# Side-chain swaps in a nanobody designed against HypC

HypC is a small bacterial protein that assists in the maturation of hydrogenases. The site considered here combines short strands with two loops, one rich in methionine and leucine and the other bearing proline, serine and phenylalanine. All structures and outcomes below come from computation, and none is measured experimentally.

Target sequence: MCMAVPSRITAIDNGIATVEAFGALRTTSLMLLDGEVAVGDYVLLGPGGSFAAEKVDPETAAEALAYLTEVLATGQA

Starting nanobody: QLQLVESGGGLVQAGGSMRLSCAASRNVESYAVGWHRQAPGKQRELVAKIYDGYTGYADSVKGRFTISRDNTKNTVYLQMNSLKVEDTAVYYCAAMPEGDPQVYWGQGTQVTVSS

Structure prediction before any mutation:
Amino acid sequence: MCMAVPSRITAIDNGIATVEAFGALRTTSLMLLDGEVAVGDYVLLGPGGSFAAEKVDPETAAEALAYLTEVLATGQA
Amino acid sequence: QLQLVESGGGLVQAGGSMRLSCAASRNVESYAVGWHRQAPGKQRELVAKIYDGYTGYADSVKGRFTISRDNTKNTVYLQMNSLKVEDTAVYYCAAMPEGDPQVYWGQGTQVTVSS
């Protein structure tokens, strides 16, 4: 199972967002999100990363990122 | 290139039902597919989405609309029940391949809900 990595929106241009996770940037479509998002919001990407699937509240994003950081540091979760 | 053709629109009375179809020129099983709509003078908005077995809906249509797909026919459907006048719009299907934020759009189909 691929881990869902919360990604932070750093820029938005015409329905396409630049998002950041663990220092890596990628672009993703916002066309399948319900509702508005802004720079600084967190999203979960769908399979392959081409679109944002869900908006994630900051607390949930922080918990997921902390867990993933621990997994990467120890090689285990 | 992927081509999408919407059909099934038309005139319906409020409270009625209608099913839209989005026929794809090839298999879209691995694509994320969405239905959007645009009412006169409004911005296009997401109505429903389907990807990897998951579905999602705009709050304004939850409980009334259902998205589904039939991969043997390369077709995605939007079943619309309990239609309201405010559902009047051109409905577009869109498909996005996995791994690349490229979006393919259909030409749209008009849905008109009369009171």

Residues are numbered sequentially along each chain, not by an antibody scheme. At the start, binder His36, Leu46, Lys49, Met96 and Trp105 gather around the target's Met31–Leu33 segment, while binder Ala32, Tyr51, Asp52, Pro97, Glu98 and Pro101 meet its Pro47–Phe51 loop. Each mutant is built on and compared with the baseline, the best design so far.

## 1. Positions 49 and 51

Swapping lysine 49 to tryptophan and tyrosine 51 to alanine, both in CDR2, lowers predicted affinity. In the baseline, Lys49 hydrogen-bonds to the backbone of target Leu32 and Ala53, and Tyr51 lies against target Pro47, Phe51 and Ala53. The mutant cannot be placed reliably on HypC. Losing either the amine or the ring could be responsible, and neither swap is kept.

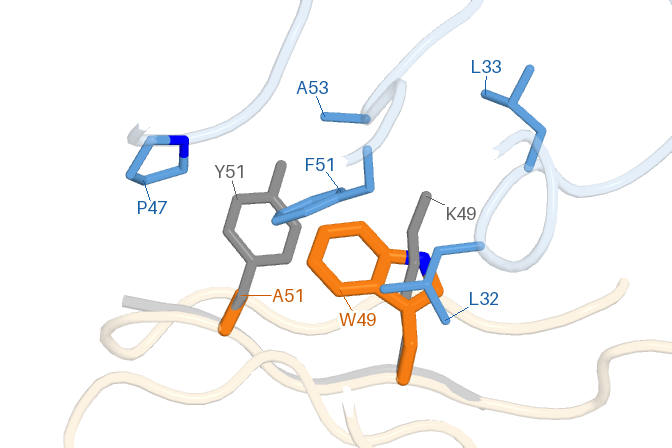
Lysine 49 to tryptophan and tyrosine 51 to alanine, overlaid on the baseline pose, with old side chains in gray, new ones in orange and target residues, including Leu32, Phe51 and Ala53, in blue. Dashes in these pictures mark polar contacts in a single prediction; the text goes by what most predictions agree on, which may be fewer bonds.

## 2. Positions 51 and 101

With tyrosine 51 to aspartate and proline 101 to threonine, the nanobody is predicted to bind worse. Pro101, in CDR3, normally rests on target Thr28 and Ser50, but the mutant's contacts are uncertain. A carboxylate probably suits the nonpolar surroundings of Tyr51 poorly, and removing the proline may also loosen the loop.

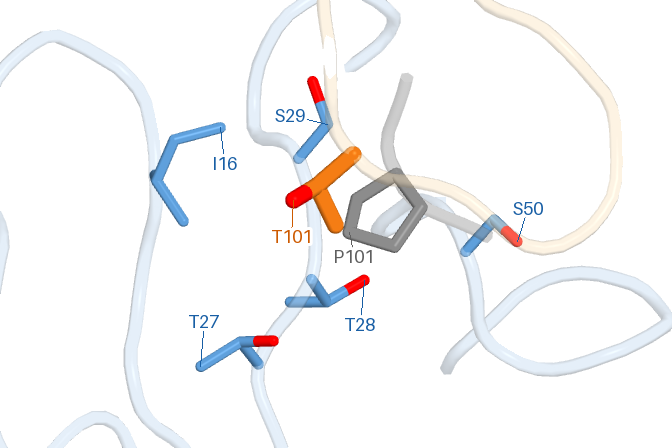
Proline 101 to threonine, beside target Thr27, Thr28 and Ser50.

## 3. Positions 51 and 99

Predicted affinity falls when tyrosine 51 to methionine is paired with glycine 99 to arginine. Gly99 only grazes target Pro47, Gly48 and Ser50, and no dependable binding mode emerges after the swaps. Methionine is hydrophobic but lacks a flat ring, while arginine may crowd the target loop; the two effects cannot be separated.

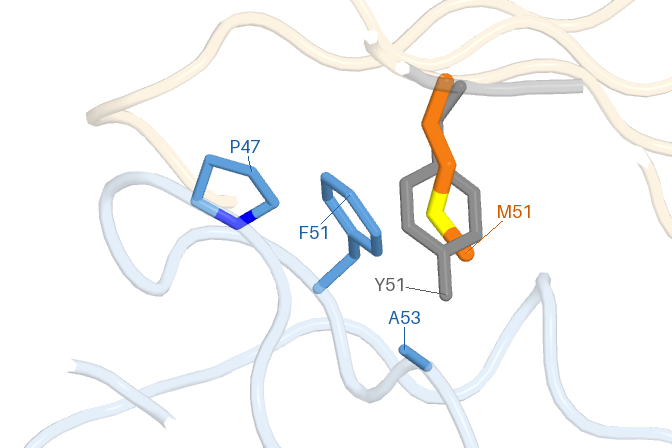
Tyrosine 51 to methionine, with target Pro47, Phe51 and Ala53.

## 4. Positions 32, 97 and 101

The combination of alanine 32 to valine, proline 97 to tyrosine and proline 101 to alanine is predicted to be harmful. Ala32, in CDR1, touches target Phe51 in the baseline, and the Pro97 backbone hydrogen-bonds to target Ser50, which Pro101 also contacts. The mutant's orientation is unresolved. Added bulk or a more flexible CDR3 could account for this.

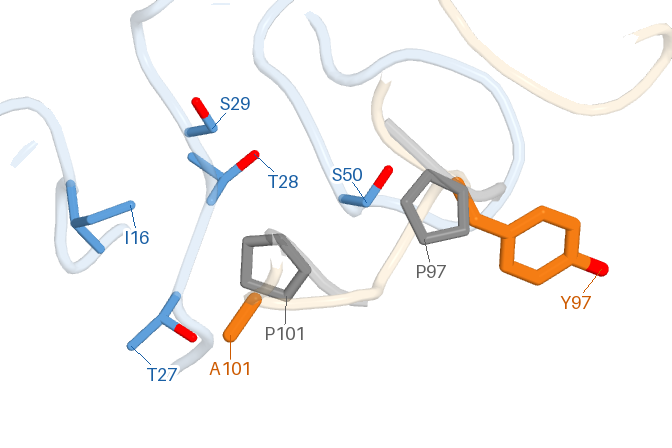
Proline 101 to alanine and proline 97 to tyrosine, superimposed on the baseline pose near target Thr28 and Ser50.

## 5. Positions 98 and 101

Glutamate 98 to alanine with proline 101 to glutamate leaves predicted affinity about level. Ala98 gives up contact with target Pro47 and Gly48, whereas Glu101 hydrogen-bonds to target Thr27 and the Thr28 backbone. Packing shifts around target Met31, and the bond from binder Pro97 to target Ser50 disappears. Gains and losses appear to cancel, and the baseline stays.

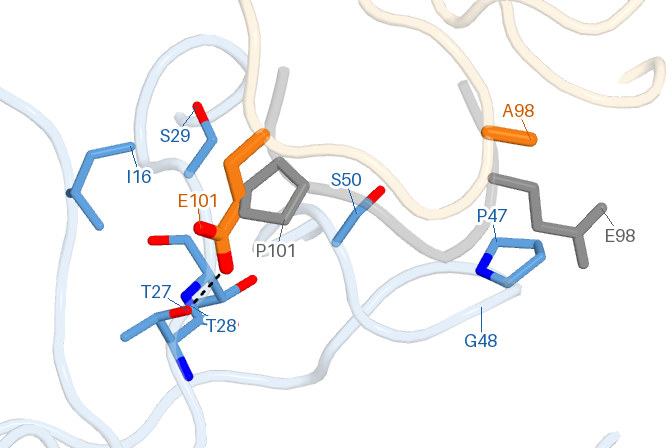
Proline 101 to glutamate and glutamate 98 to alanine, with target Thr27, Thr28, Pro47 and Gly48.

## 6. Positions 51, 98 and 101

A mutant carrying tyrosine 51 to isoleucine, glutamate 98 to aspartate and proline 101 to glutamine is predicted to bind worse. The original residues all touch the target's Pro47–Phe51 loop, but their replacements cannot be located with confidence. Loss of the aromatic ring is a plausible cause, shared with mutants 1 to 3.

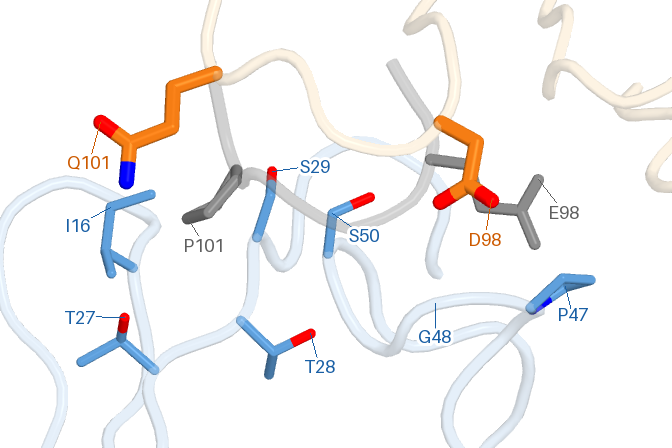
Proline 101 to glutamine and glutamate 98 to aspartate, near target Thr28, Pro47 and Ser50.

## 7. Position 32

Alanine 32 to glycine is predicted to be harmless, though no improvement. Without its methyl group, the residue only brushes target Phe51 and Leu32. Binder Tyr51 gains a hydrogen bond to target Glu54, perhaps offsetting packing lost at target Pro47 and Thr28. The starting design remains the baseline.

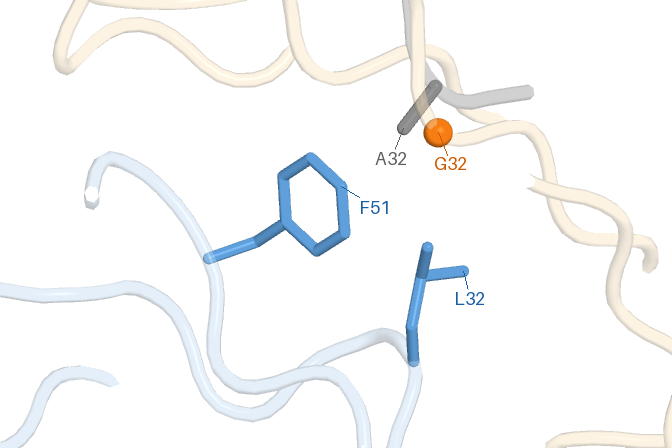
Alanine 32 to glycine, beside target Leu32 and Phe51.

## 8. Position 32

Predicted affinity decreases with alanine 32 to valine alone. Alanine fits against target Phe51, whereas the valine mutant has no well-defined placement. Because glycine is tolerated, the likely explanation is too little room for a branched side chain. This swap may also have contributed to the result of mutant 4.

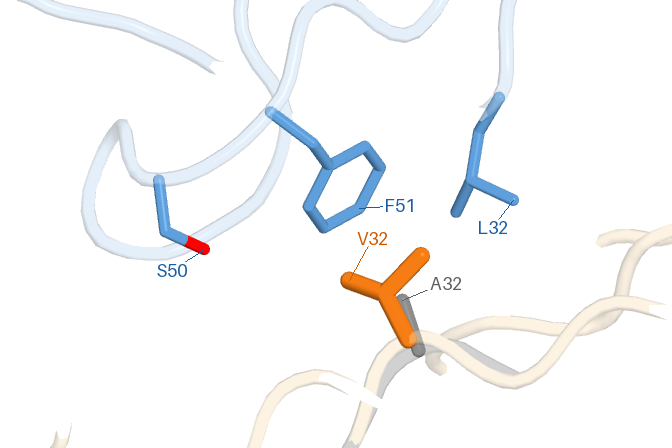
Alanine 32 to valine, overlaid on the baseline pose with target Leu32, Ser50 and Phe51.

## 9. Positions 32, 98 and 103

Together, alanine 32 to glycine, glutamate 98 to tyrosine and valine 103 to aspartate raise predicted affinity. Tyr98 lies against target Pro47 and Phe51, and its backbone hydrogen-bonds to Ser50. Where Val103 hardly reached the target, Asp103 hydrogen-bonds to Ser29 and leans on Met31. Binder Met96 also gains contact with Ser29.

Since Gly32 alone is neutral, the benefit probably comes from the ring on a nonpolar surface, the carboxylate paired with a hydroxyl, or both. This mutant becomes the baseline.

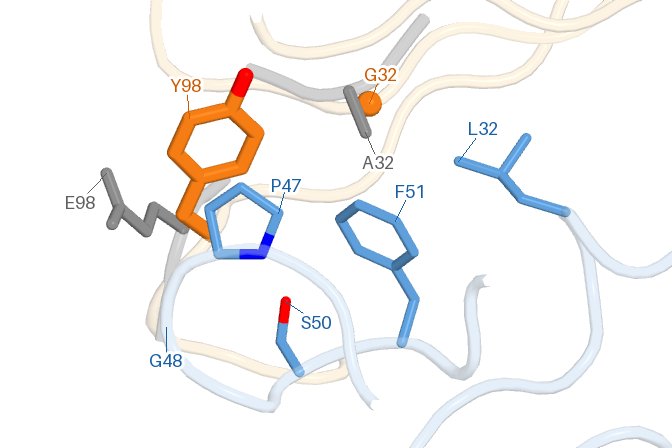
Glutamate 98 to tyrosine and alanine 32 to glycine, with target Pro47, Ser50 and Phe51.

## 10. Positions 51 and 58

Predicted affinity is essentially unchanged by tyrosine 51 to phenylalanine with alanine 58 to serine. The new ring keeps the contacts with target Pro47, Phe51 and Ala53, suggesting that the tyrosine hydroxyl is dispensable. Position 58 stays at the fringe of target Asp34, and binder Asp52 eases away from target Pro47. Neither swap is adopted.

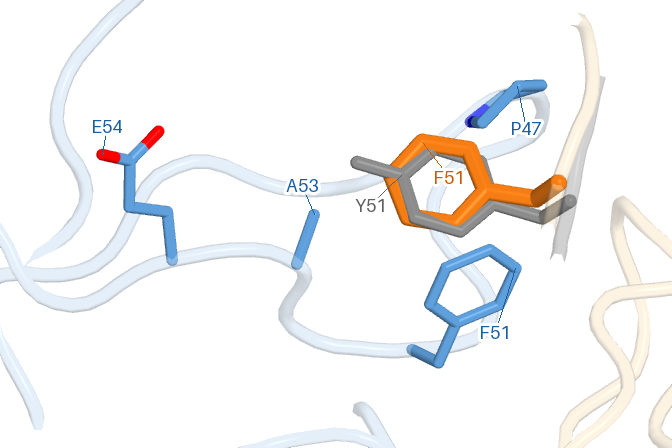
Tyrosine 51 to phenylalanine, with target Pro47, Phe51, Ala53 and Glu54.

## 11. Positions 53 and 99

Glycine 53 to aspartate combined with glycine 99 to serine is predicted to be helpful. The contacts do not explain why. Position 53 has no persistent target partner before or after, position 99 still just skims target Gly48 and Ser50, and binder Asp52 loses its packing against target Pro47. Replacing glycines might steady the binder's loops. Both swaps enter the baseline.

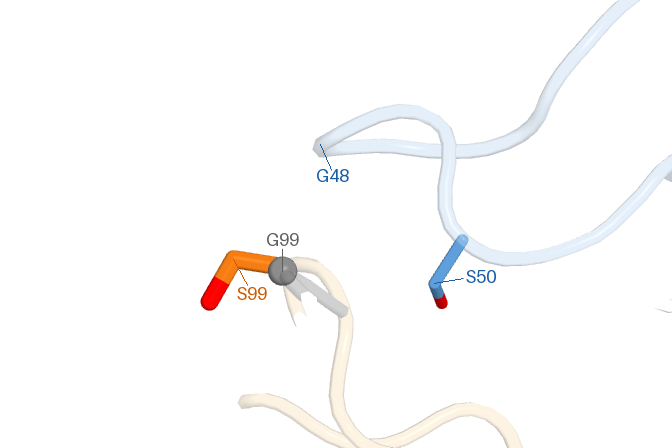
Glycine 99 to serine, near target Gly48 and Ser50.

## 12. Positions 51, 96 and 98

With tyrosine 51 to leucine, methionine 96 to alanine and tyrosine 98 to leucine, predicted affinity falls sharply. Both leucines reach target Phe51 but lose Pro47, and Leu51 also loses Ala53. Met96 spans target Ser29, Met31, Ser50 and Phe51 in the baseline, whereas Ala96 scarcely meets the surface. Binder Pro97 also loses its bond to Ser50. The smaller side chains probably leave the interface underfilled, and they are discarded.

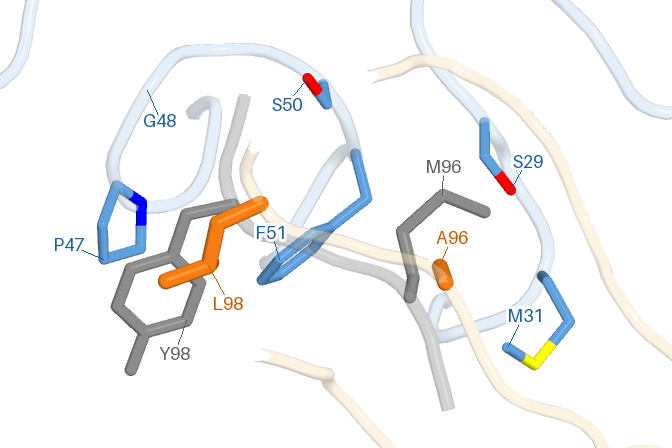
Tyrosine 98 to leucine and methionine 96 to alanine, with target Met31, Pro47 and Phe51.

## 13. Position 94

Alanine 94 to tryptophan is predicted to be very harmful. Ala94, at the base of CDR3, sits directly against target Met31, and the mutant yields no trustworthy complex. An indole probably cannot fit where a methyl group already makes contact, even though the partner is hydrophobic.

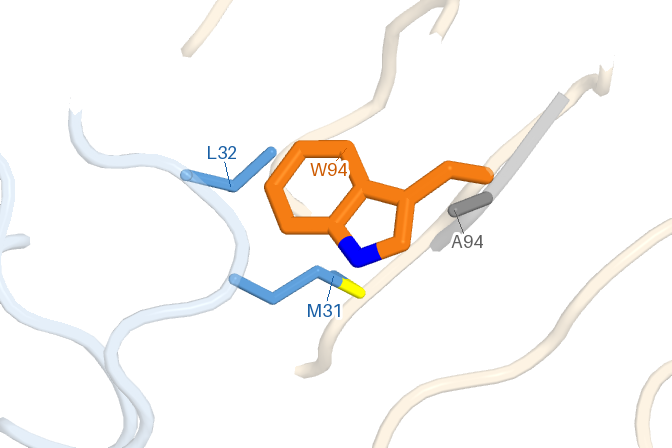
Alanine 94 to tryptophan, superimposed on the baseline pose beside target Met31 and Leu32.

## 14. Positions 51 and 52

After tyrosine 51 to valine and aspartate 52 to phenylalanine, the nanobody is predicted to bind much worse. Baseline Asp52 has only a glancing contact with target Pro47, and the new contacts are indeterminate. Valine is probably too short to cover the surface under Tyr51, although Phe52 may do harm of its own.

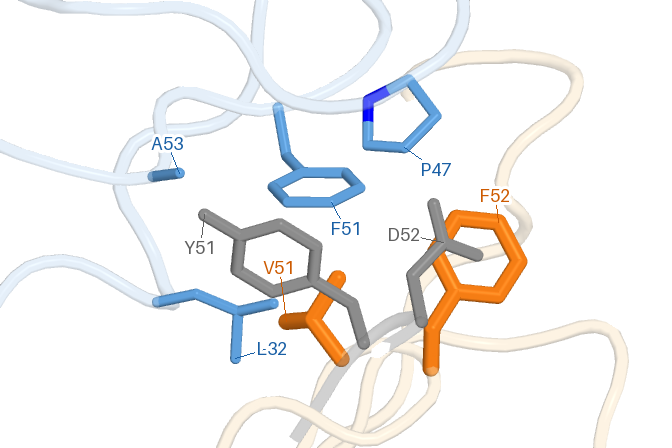
Tyrosine 51 to valine and aspartate 52 to phenylalanine, with target Pro47, Phe51 and Ala53.

## 15. Position 28

Valine 28 to isoleucine makes no appreciable difference to predicted affinity. This CDR1 residue has no lasting contact with HypC in either form, so the extra carbon presumably finds nothing to engage. The baseline keeps valine.

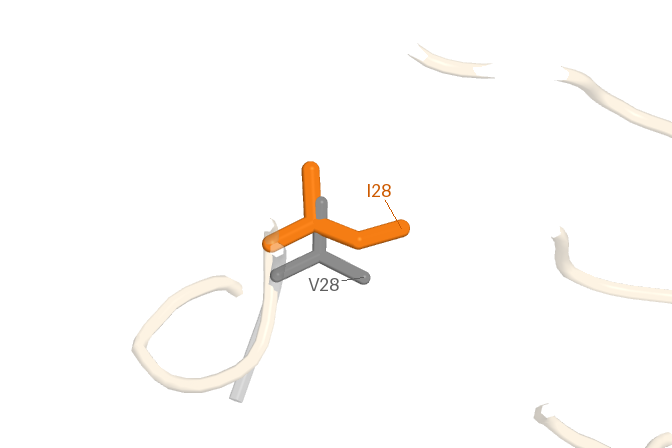
Valine 28 to isoleucine, with no target residue near enough to be drawn.

## 16. Position 96

Swapping methionine 96 to valine greatly increases predicted affinity. Val96 retains target Met31 and Phe51 and exchanges the polar Ser29 and Ser50 for Leu32, making its partners wholly hydrophobic. The gain comes despite a lost backbone-to-backbone hydrogen bond between binder Tyr98 and target Ser50. Valine may fit this patch more snugly than flexible methionine while supplying bulk that alanine lacks. The swap is kept.

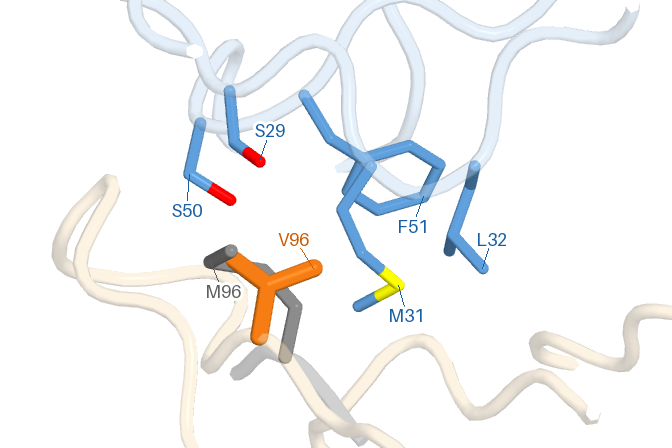
Methionine 96 to valine, among target Ser29, Met31, Leu32, Ser50 and Phe51.

## The resulting design

Mutant 16 is the best design overall and is predicted to bind far better than the start, with a confidently modelled interface. Its new residues are Gly32, Asp53, Val96, Tyr98, Ser99 and Asp103.

Final nanobody: QLQLVESGGGLVQAGGSMRLSCAASRNVESYGVGWHRQAPGKQRELVAKIYDDYTGYADSVKGRFTISRDNTKNTVYLQMNSLKVEDTAVYYCAAVPYSDPQDYWGQGTQVTVSS

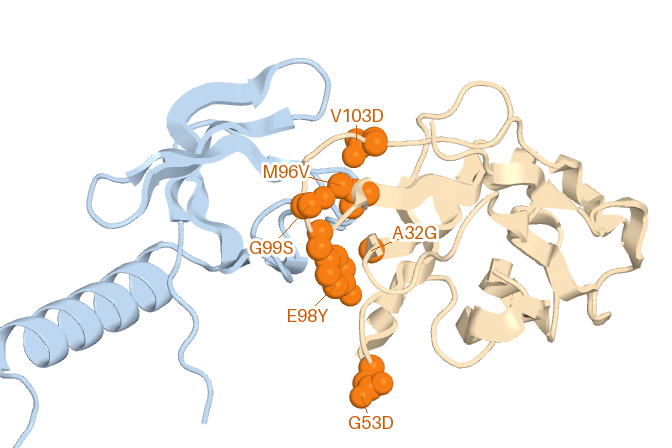
The final complex, with HypC in pale blue, the nanobody in pale orange and side chains that differ from the start as orange spheres.

## What HypC wants from a binder

The predictions favor close, size-matched packing around target Met31, Leu32 and Phe51. Single swaps give the clearest evidence: a compact valine at binder position 96, a small residue at 94, and glycine or alanine at 32. Aromatic rings at binder positions 51 and 98 also appear favored for covering target Pro47 and Phe51, although that evidence comes from combined swaps.

Around this core, the modelled interface relies on hydrogen bonds from binder His36 and Lys49 to the target backbone, from the backbone of Pro97 and Tyr98 to target Ser50, and from Asp103 to target Ser29. Framework Leu46 and Trp105 add hydrophobic contact, and binder Asp53 and Ser99 are favored as a pair for reasons the contacts leave open.

The predictions argue against added bulk at binder positions 32 and 94, against nonaromatic residues at 51, and against trimming several core side chains at once.